Our target was the bacterial large ribosomal subunit protein uL18, with this sequence: MSKTAQKSVLRERRKKRIRKKIGGGTSERPRLSVFRSDMHVYAQVIDDLNGVTLASVSSFERGNHRRANVEVCQELGKTLAERCKAKNIGAVVFDKNGFAYHGRVKALADGARDGGLQF

The starting binder was a nanobody of 120 residues: QLQLVESGGGLVQPGGSLRLSCEASGFTFGRTLDGWYRQAPGKQRELVAYIFFYGSTYYADSVKGRFTISRDNAKNTVYLQMNSLRPEDTAIYYCAKVTFYSGRDGSDYWGKGTPVTVSS

The two are predicted to dock like this:
């Protein structure tokens, strides 16, 4: 095995260990992480390997007077996909952080897919 | 028990600078979103900026390049540095904090506001 092939194998092992510790996101395929509060929904596209958020969206962007509903979350998903496209991010790993996949969480994911983000 | 207290507002001339602070008390360590909103008389409250726990920021178009949000975790304080201020920036500025939890809704918190007046 050449030094180059051995170095590539070691790099892949290191990546797997890091993903298990902090999450599955890398710069090539970042993690779409969704959280919510009583009033709002927040989504981040995270490179867990480097510990940075590459793109984000939150219902705060639409004001704090209304609970974010399914329609708002669909729009936020599309907006997030546009922000990802602007940074050449086409594919993500979806992480619903223990929330059930329905309602606002599903709507955001549907909107992001409609906007062209693959996961 | 859980409180957000804004400070640093006041009267300033156009082109001037102010730094707003939002000190949090009673909060535990954790992942949060912190932000600033503002409300001018007779207008709706609007987003100014927010910062996610990994440090990523977002700015409203009207303040990009002039305002900077930052956070000092040791002081549990969020800052809004406001440069090149304009009369249109006149408003009451509110800080907000959201706590994040796996599998359950987080909580939203708001300060009482600090007034900023930009006037020649």
């Amino acid at each position: 095995m050449s030094k180059t092939a051995q170095k590539s194998v070691l790099r892949e092992r290191r990546k797997k260990r890091i993903r298990k510790k902090i999450g599955g996101g890398t710069s090539e395929r970042p993690r779409l992480s969704v959280f919510r509060s009583d009033m709002h929904v927040y989504a981040q596209v995270i490179d867990d390997l480097n510990g940075v958020t590459l793109a984000s969206v939150s219902s705060f962007e639409r004001g704090n007077h209304r609970r974010a509903n399914v329609e708002v979350c669909q729009e936020l998903g599309k907006t997030l996909a546009e922000r990802c496209k602007a940074k050449n991010i086409g594919a993500v790993v979806f992480d619903k952080n223990g929330f059930a996949y329905h309602g606002r969480v599903k709507a955001l994911a549907d909107g992001a897919r409609d906007g062209g983000l693959q996961f | 028990q859980l409180q957000l207290v804004e400070s640093g507002g006041g009267l300033v001339q156009p082109g001037g600078s102010l730094r707003l602070s939002c000190e949090a008390s009673g909060f535990t360590f954790g992942r949060t979103l912190d932000g600033w909103y503002r409300q001018a008389p007779g207008k709706q409250r609007e987003l100014v900026a927010y910062i996610f726990f990994y440090g990523s920021t977002y700015y409203a178009d009207s303040v990009k390049g002039r305002f900077t949000i930052s956070r000092d975790n040791a002081k549990n304080t969020v800052y809004l540095q406001m440069n090149s201020l304009r009369p249109e920036d006149t408003a009451i500025y509110y800080c907000a904090k959201v706590t994040f939890y796996s599998g359950r809704d987080g909580s939203d918190y708001w300060g009482k506001g600090t007034p900023v007046t930009v006037s020649s």

Positions are numbered sequentially along each chain, without an antibody numbering scheme. Every structure and binding outcome here came from a prediction model, and none was measured.

The site lay across the target's strands and their neighboring loops. The nanobody's CDR2 covered target Y42, Q44, I46 and S56, while CDR3 ran along target F35 to D38 and reached N97. Framework residues met a helical stretch bearing target F60 and E61. Each variant was built from, and compared with, the best design so far, which I'll call the parent sequence.

We began in CDR3. Under G106T, predicted binding to the target was far worse. The glycine had made backbone hydrogen bonds with target R36 and D38, and with threonine the binder could no longer be placed reliably. Backbones that approach so closely probably leave little room for a branched side chain.

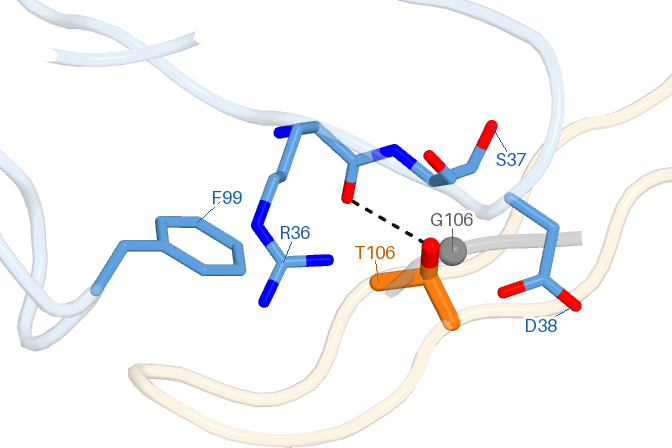
G106T is shown with the old side chain in gray, the new one in orange, and target R36, S37, D38 and F99 in blue. Each close-up shows one of several predicted models, with close polar atoms joined by dashes; the description keeps to bonds found in a majority of the models.

When D108E was introduced, the modelled complex was tighter. The aspartate in CDR3 had hydrogen bonded to target S37. Glutamate kept that bond and also packed against target S37 and M39, so its extra methylene seems to have supplied useful reach with the same charge. This variant became the parent sequence.

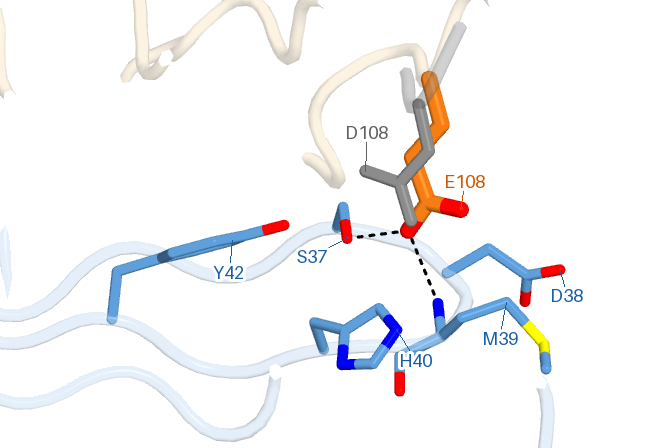
D108E is shown beside target S37, M39, H40 and Y42.

The T32S/E108D variant showed reduced predicted binding. Position 32, in CDR1, had no stable contact with either side chain. The restored aspartate still bonded to target S37, but rested against H40 in place of M39. The pose also shifted, and binder L33 lost its packing on target Y42 and F60. This comparison could not divide the blame between the mutations, and neither was kept.

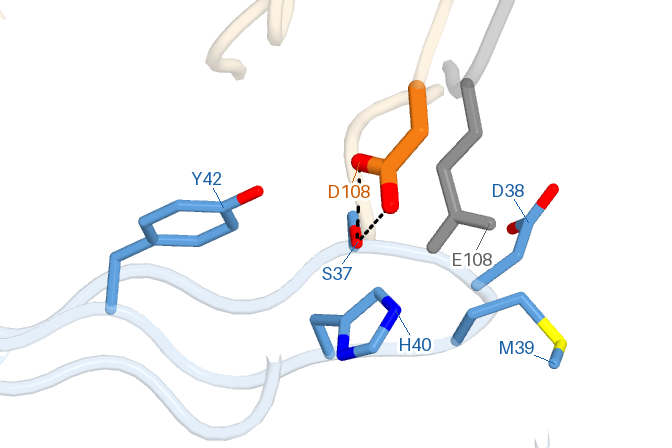
E108D is shown near target S37, M39 and H40.

Under Y54E, the computed affinity moved downward. This CDR2 tyrosine had lain against target I46, whereas glutamate found no lasting partner, and a hydrogen bond between binder S56 and target S56 disappeared too. A carboxylate is presumably a poor substitute for a ring beside a hydrophobic isoleucine.

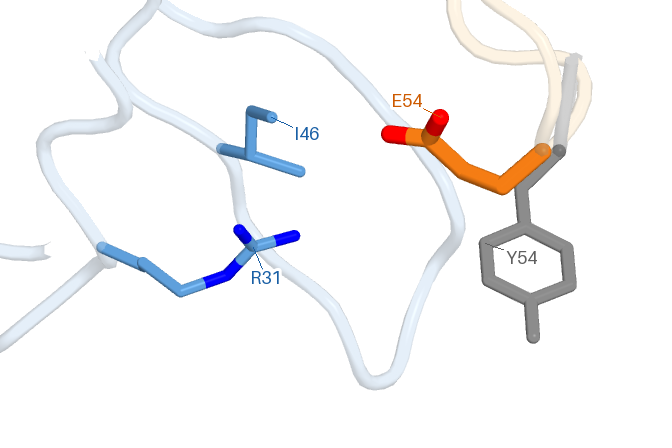
Y54E is shown with target R31 and I46, with the old binder laid onto the new pose.

So, F53Y/Y101D versus the parent sequence: the variant was predicted to bind tighter. In CDR2, Y53 kept the phenylalanine's packing on target Q44 and added a hydrogen bond to it. In CDR3, residue 101 only grazed target F35 and F99, before and after. Elsewhere, framework Q44 gained a hydrogen bond to target H65, while binder S102 lost one to the backbone of target N97. Neither mutation was tested alone, so the credit belongs to the pair, and both were carried forward.

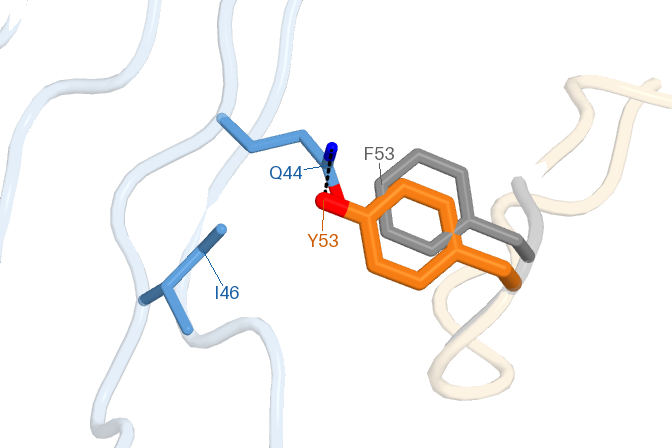
F53Y is shown next to target Q44 and I46.

Under F52Y, predicted binding was better. The CDR2 ring stayed against target Y42, Q44 and S56, and the residue gained a hydrogen bond to the backbone of target V57. Binder Y54 also picked up packing on target T53, although binder Y53 lost its contacts with target Q44. The likely benefit was a hydroxyl that found a partner while the ring kept its place. Y52 joined the parent sequence.

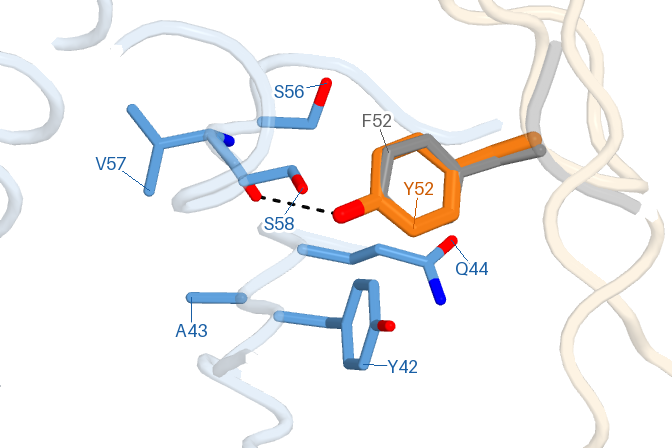
F52Y is shown among target Y42, Q44, S56 and V57.

When S107D was introduced, the modelled complex was weaker. Neither serine nor aspartate at this CDR3 position made a consistent contact with the target, so the contacts don't explain the loss.

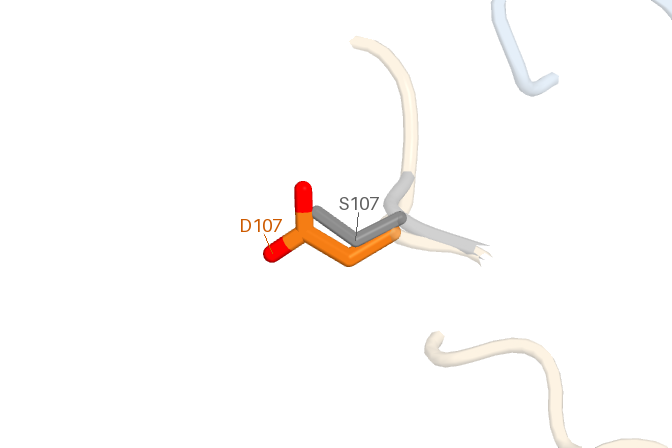
S107D is shown with no target residue close enough to draw.

The T32S variant, this time on its own, showed reduced predicted binding. Again, neither side chain engaged the target steadily. Threonine's methyl group might help shape CDR1, but that is conjecture, and the contacts offered no explanation.

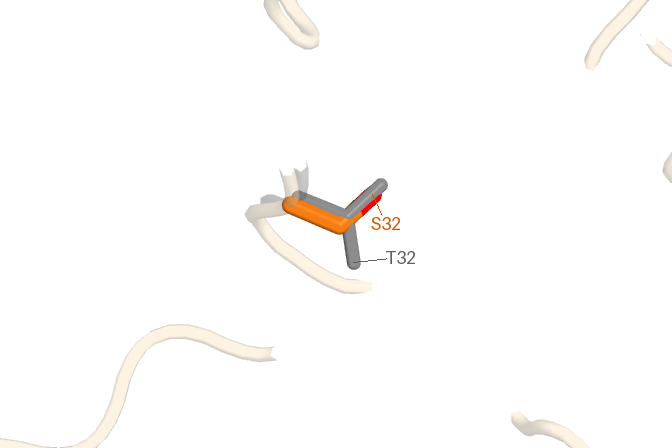
T32S is shown in close-up, with no target residue near enough to appear.

Under L33N, the expected affinity moved sharply downward. This CDR1 leucine had packed against two aromatic rings, target Y42 and F60, and the asparagine variant yielded no dependable pose. The two side chains are broadly similar in size, which suggests that the trouble was a polar amide in a hydrophobic spot.

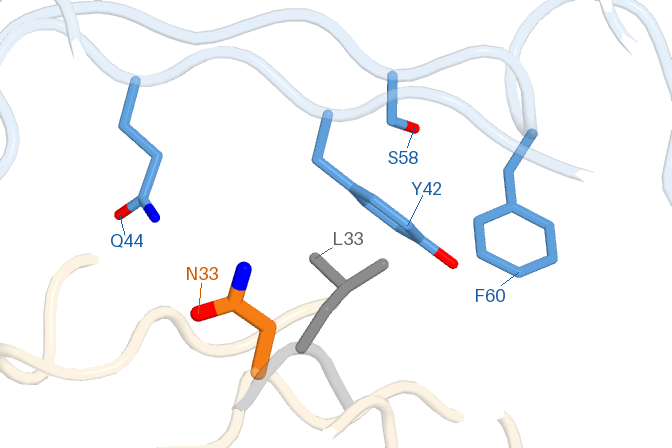
L33N is shown with target Y42, Q44, S58 and F60.

So, R104S in CDR3 versus the parent sequence: the variant was predicted to bind more weakly. Arginine had only brushed target R36 and F99, and serine did the same. The binder lost a positive charge, but no change in contacts accounted for the result.

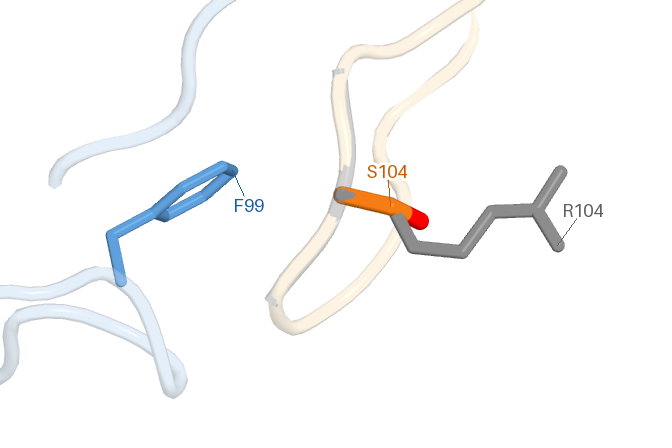
The binder's R104S is shown beside target F99.

Under Y52S, predicted binding was far worse. The tyrosine had covered target Y42, Q44 and S56 and bonded to the backbone of V57. With serine, no convincing arrangement of the complex emerged. Serine has a hydroxyl too, but it probably could neither reach as far nor fill the space the ring had left.

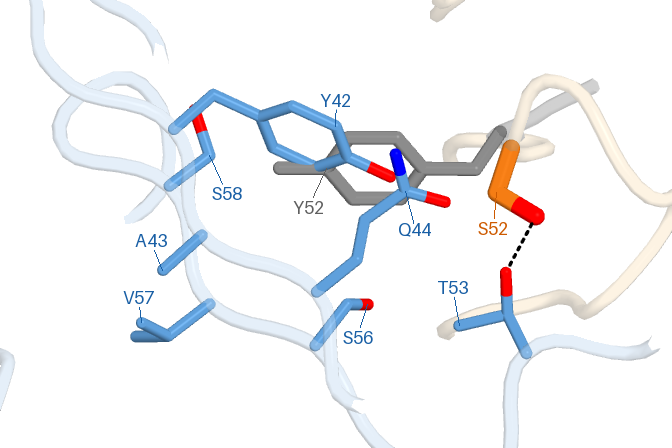
Y52S is shown facing target Y42, Q44, S56 and V57.

When G103H was introduced, the modelled complex was much weaker. This CDR3 position kept its backbone hydrogen bond with target N97, and histidine even added packing on target G98. Farther off, binder E108 gained a hydrogen bond to target Y42, while binder Y50 lost one to the backbone of target S58. Those exchanges hardly explain so large a drop. Perhaps the loop relied on a backbone conformation that glycine adopts more easily.

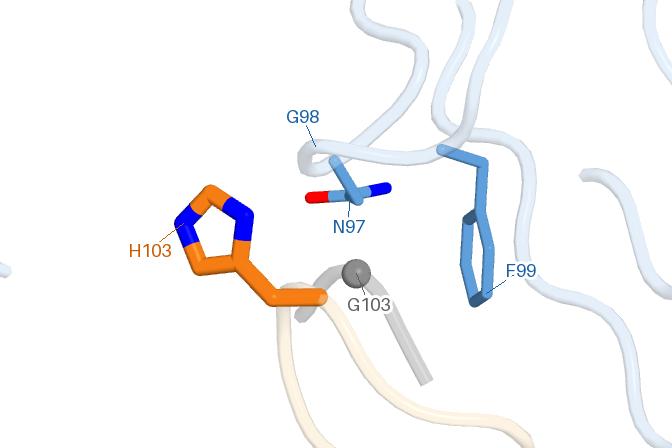
G103H is shown alongside target N97, G98 and F99.

The Y50D variant showed essentially unchanged predicted binding. The CDR2 tyrosine had packed against target S58 and E61, hydrogen bonding to E61 and to the backbone of S58. Aspartate bonded to target S56 instead, and the pose shifted. Framework Y37 gained contacts with target S58 and E61, and binder L33 traded target Y42 for F35. The rearrangement may have compensated for the missing ring, but the parent sequence kept its tyrosine.

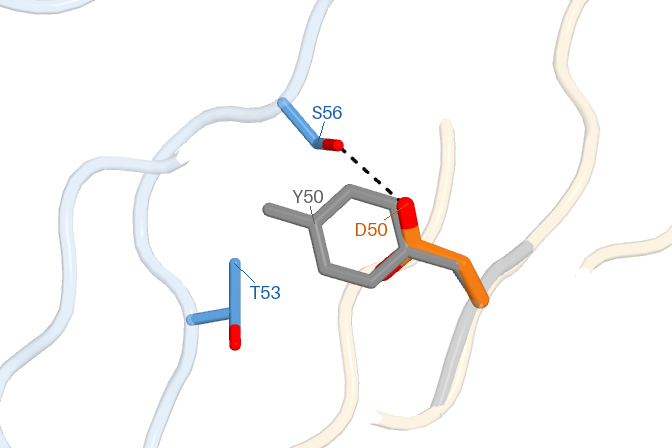
Y50D is shown with target T53 and S56, with the old binder superimposed on the new pose.

Under S56A/G106A, the computed affinity moved downward. In CDR2, A56 still touched target T53 but lost the hydrogen bond to target S56. In CDR3, A106 kept the backbone bond with target R36 and now packed against target Y42, while binder Y52 lost its contact with that ring. The missing hydroxyl, crowding from the new methyl, or both could have been responsible.

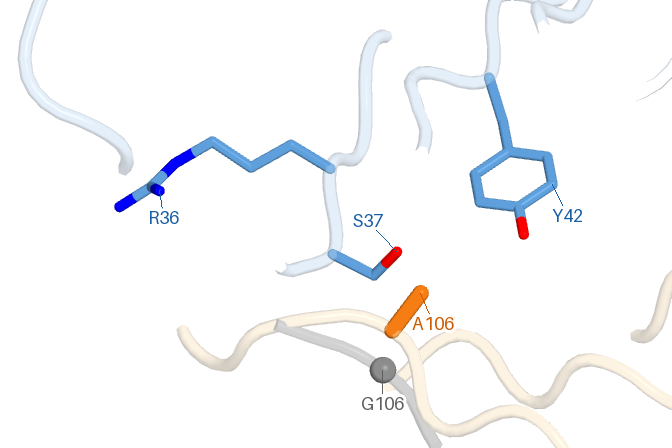
G106A is shown with target R36, S37 and Y42, with the old binder laid onto the new pose.

So, Y52W versus the parent sequence: the variant was predicted to bind far more weakly. Tryptophan still lay against target Y42, Q44 and S56, but hydrogen bonded to S56 in place of the V57 backbone. Its CDR2 neighbors suffered as well: Y50 lost its bond to the backbone of target S58, Y54 left target T53, and binder S56 lost its bond to target S56. The larger ring probably disturbed the fit of the whole loop.

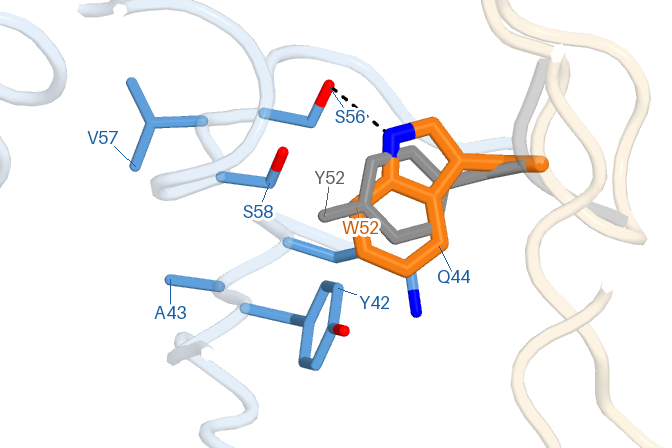
Y52W is shown against target Y42, Q44, S56 and V57.

Under Y54R, predicted binding was far worse. In the parent sequence, this tyrosine spread across target I46, G51, V52 and T53. Arginine kept only I46 from that patch, and its new salt bridge with target D48 came with a close approach to the positive target R31. Lost packing and charge repulsion plausibly outweighed the salt bridge.

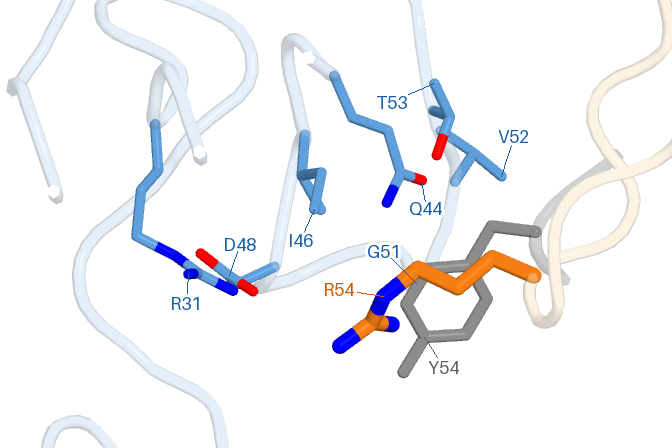
Y54R is shown among target R31, I46, D48, G51, V52 and T53.

When S102N was introduced, the modelled complex was weaker. The CDR3 serine had made only glancing contact with target F35 and N97, whereas asparagine settled against N97. Meanwhile, binder Y53 regained packing on target Q44, and binder Y54 lost it on target T53. These small trades gave no clear reason for the decline.

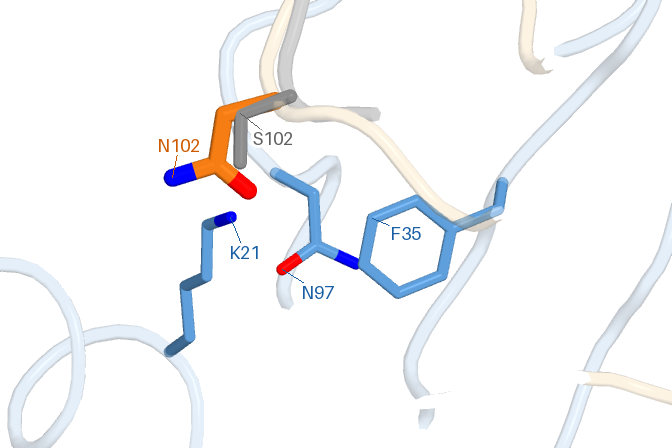
S102N is shown near target K21, F35 and N97.

The Y50A variant showed greatly reduced predicted binding. Alanine retained none of the tyrosine's packing or hydrogen bonds at target S58 and E61. Binder Y52 also lost its contacts with target Y42 and the V57 backbone, and framework Q44 lost its packing on target H65. Since aspartate had been tolerated here, the problem was probably that the tyrosine's interactions were removed with nothing to replace them.

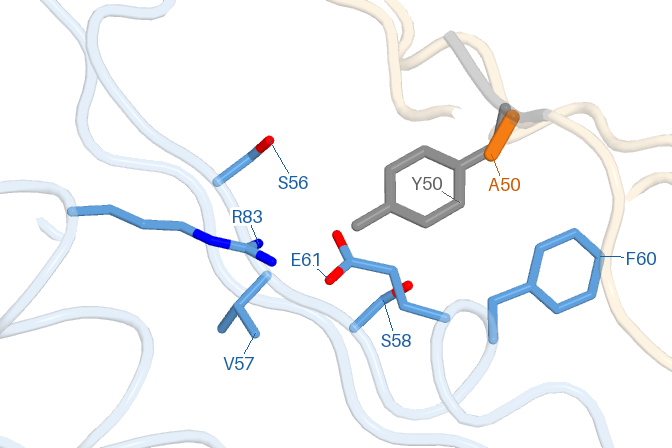
Y50A is shown with target S56, S58, F60 and E61.

The best design overall therefore carried F52Y/F53Y/Y101D/D108E. It had a confidently modelled interface and was predicted to bind far better than the starting nanobody.

Its sequence was: QLQLVESGGGLVQPGGSLRLSCEASGFTFGRTLDGWYRQAPGKQRELVAYIYYYGSTYYADSVKGRFTISRDNAKNTVYLQMNSLRPEDTAIYYCAKVTFDSGRDGSEYWGKGTPVTVSS

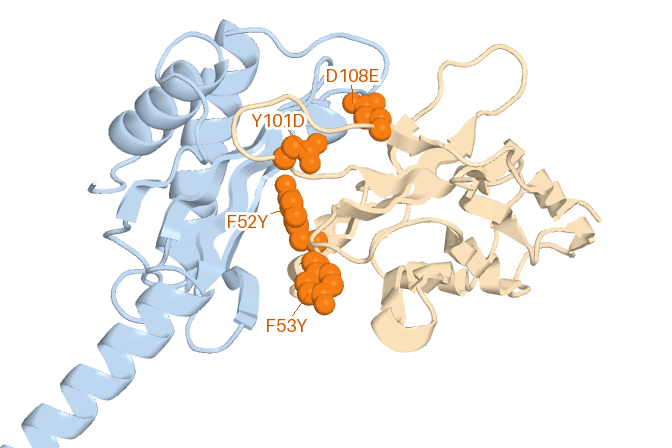
The whole final complex is shown with the target in pale blue, the binder in pale orange, and the side chains that differ from the start as orange spheres.

What, then, does this target want from a binder? Around target Y42 and F60, the predictions favored hydrophobic cover. Binder L33 touched both rings and did not tolerate asparagine. Binder Y37, L47, V98 and F100 completed that cover, although they were never varied.

Across the strands, the predictions favored CDR2 tyrosines. At binder position 52, tyrosine combined packing with a bond to the target V57 backbone, and it beat phenylalanine, tryptophan and serine. At 54, a ring on the target I46 patch did better than either charge. At 50, the favored side chains could hydrogen bond: tyrosine at target S58 and E61, or aspartate in a shifted pose. Binder Y53 and D101 were supported only as a pair.

In CDR3, the predictions favored glycine at 103 and 106, where the binder's backbone paired with target N97 and R36, and glutamate over aspartate at 108, beside target S37. Binder D105, also never varied, supplied a salt bridge to target R36. The predictions argued against adding bulk at those glycines, oversizing the ring at 52, or trading broad packing for a salt bridge beside a like charge. They also argued against assuming that a residue with little contact is free to change, since mutations at binder T32, S102, R104 and S107 all lowered the expected affinity.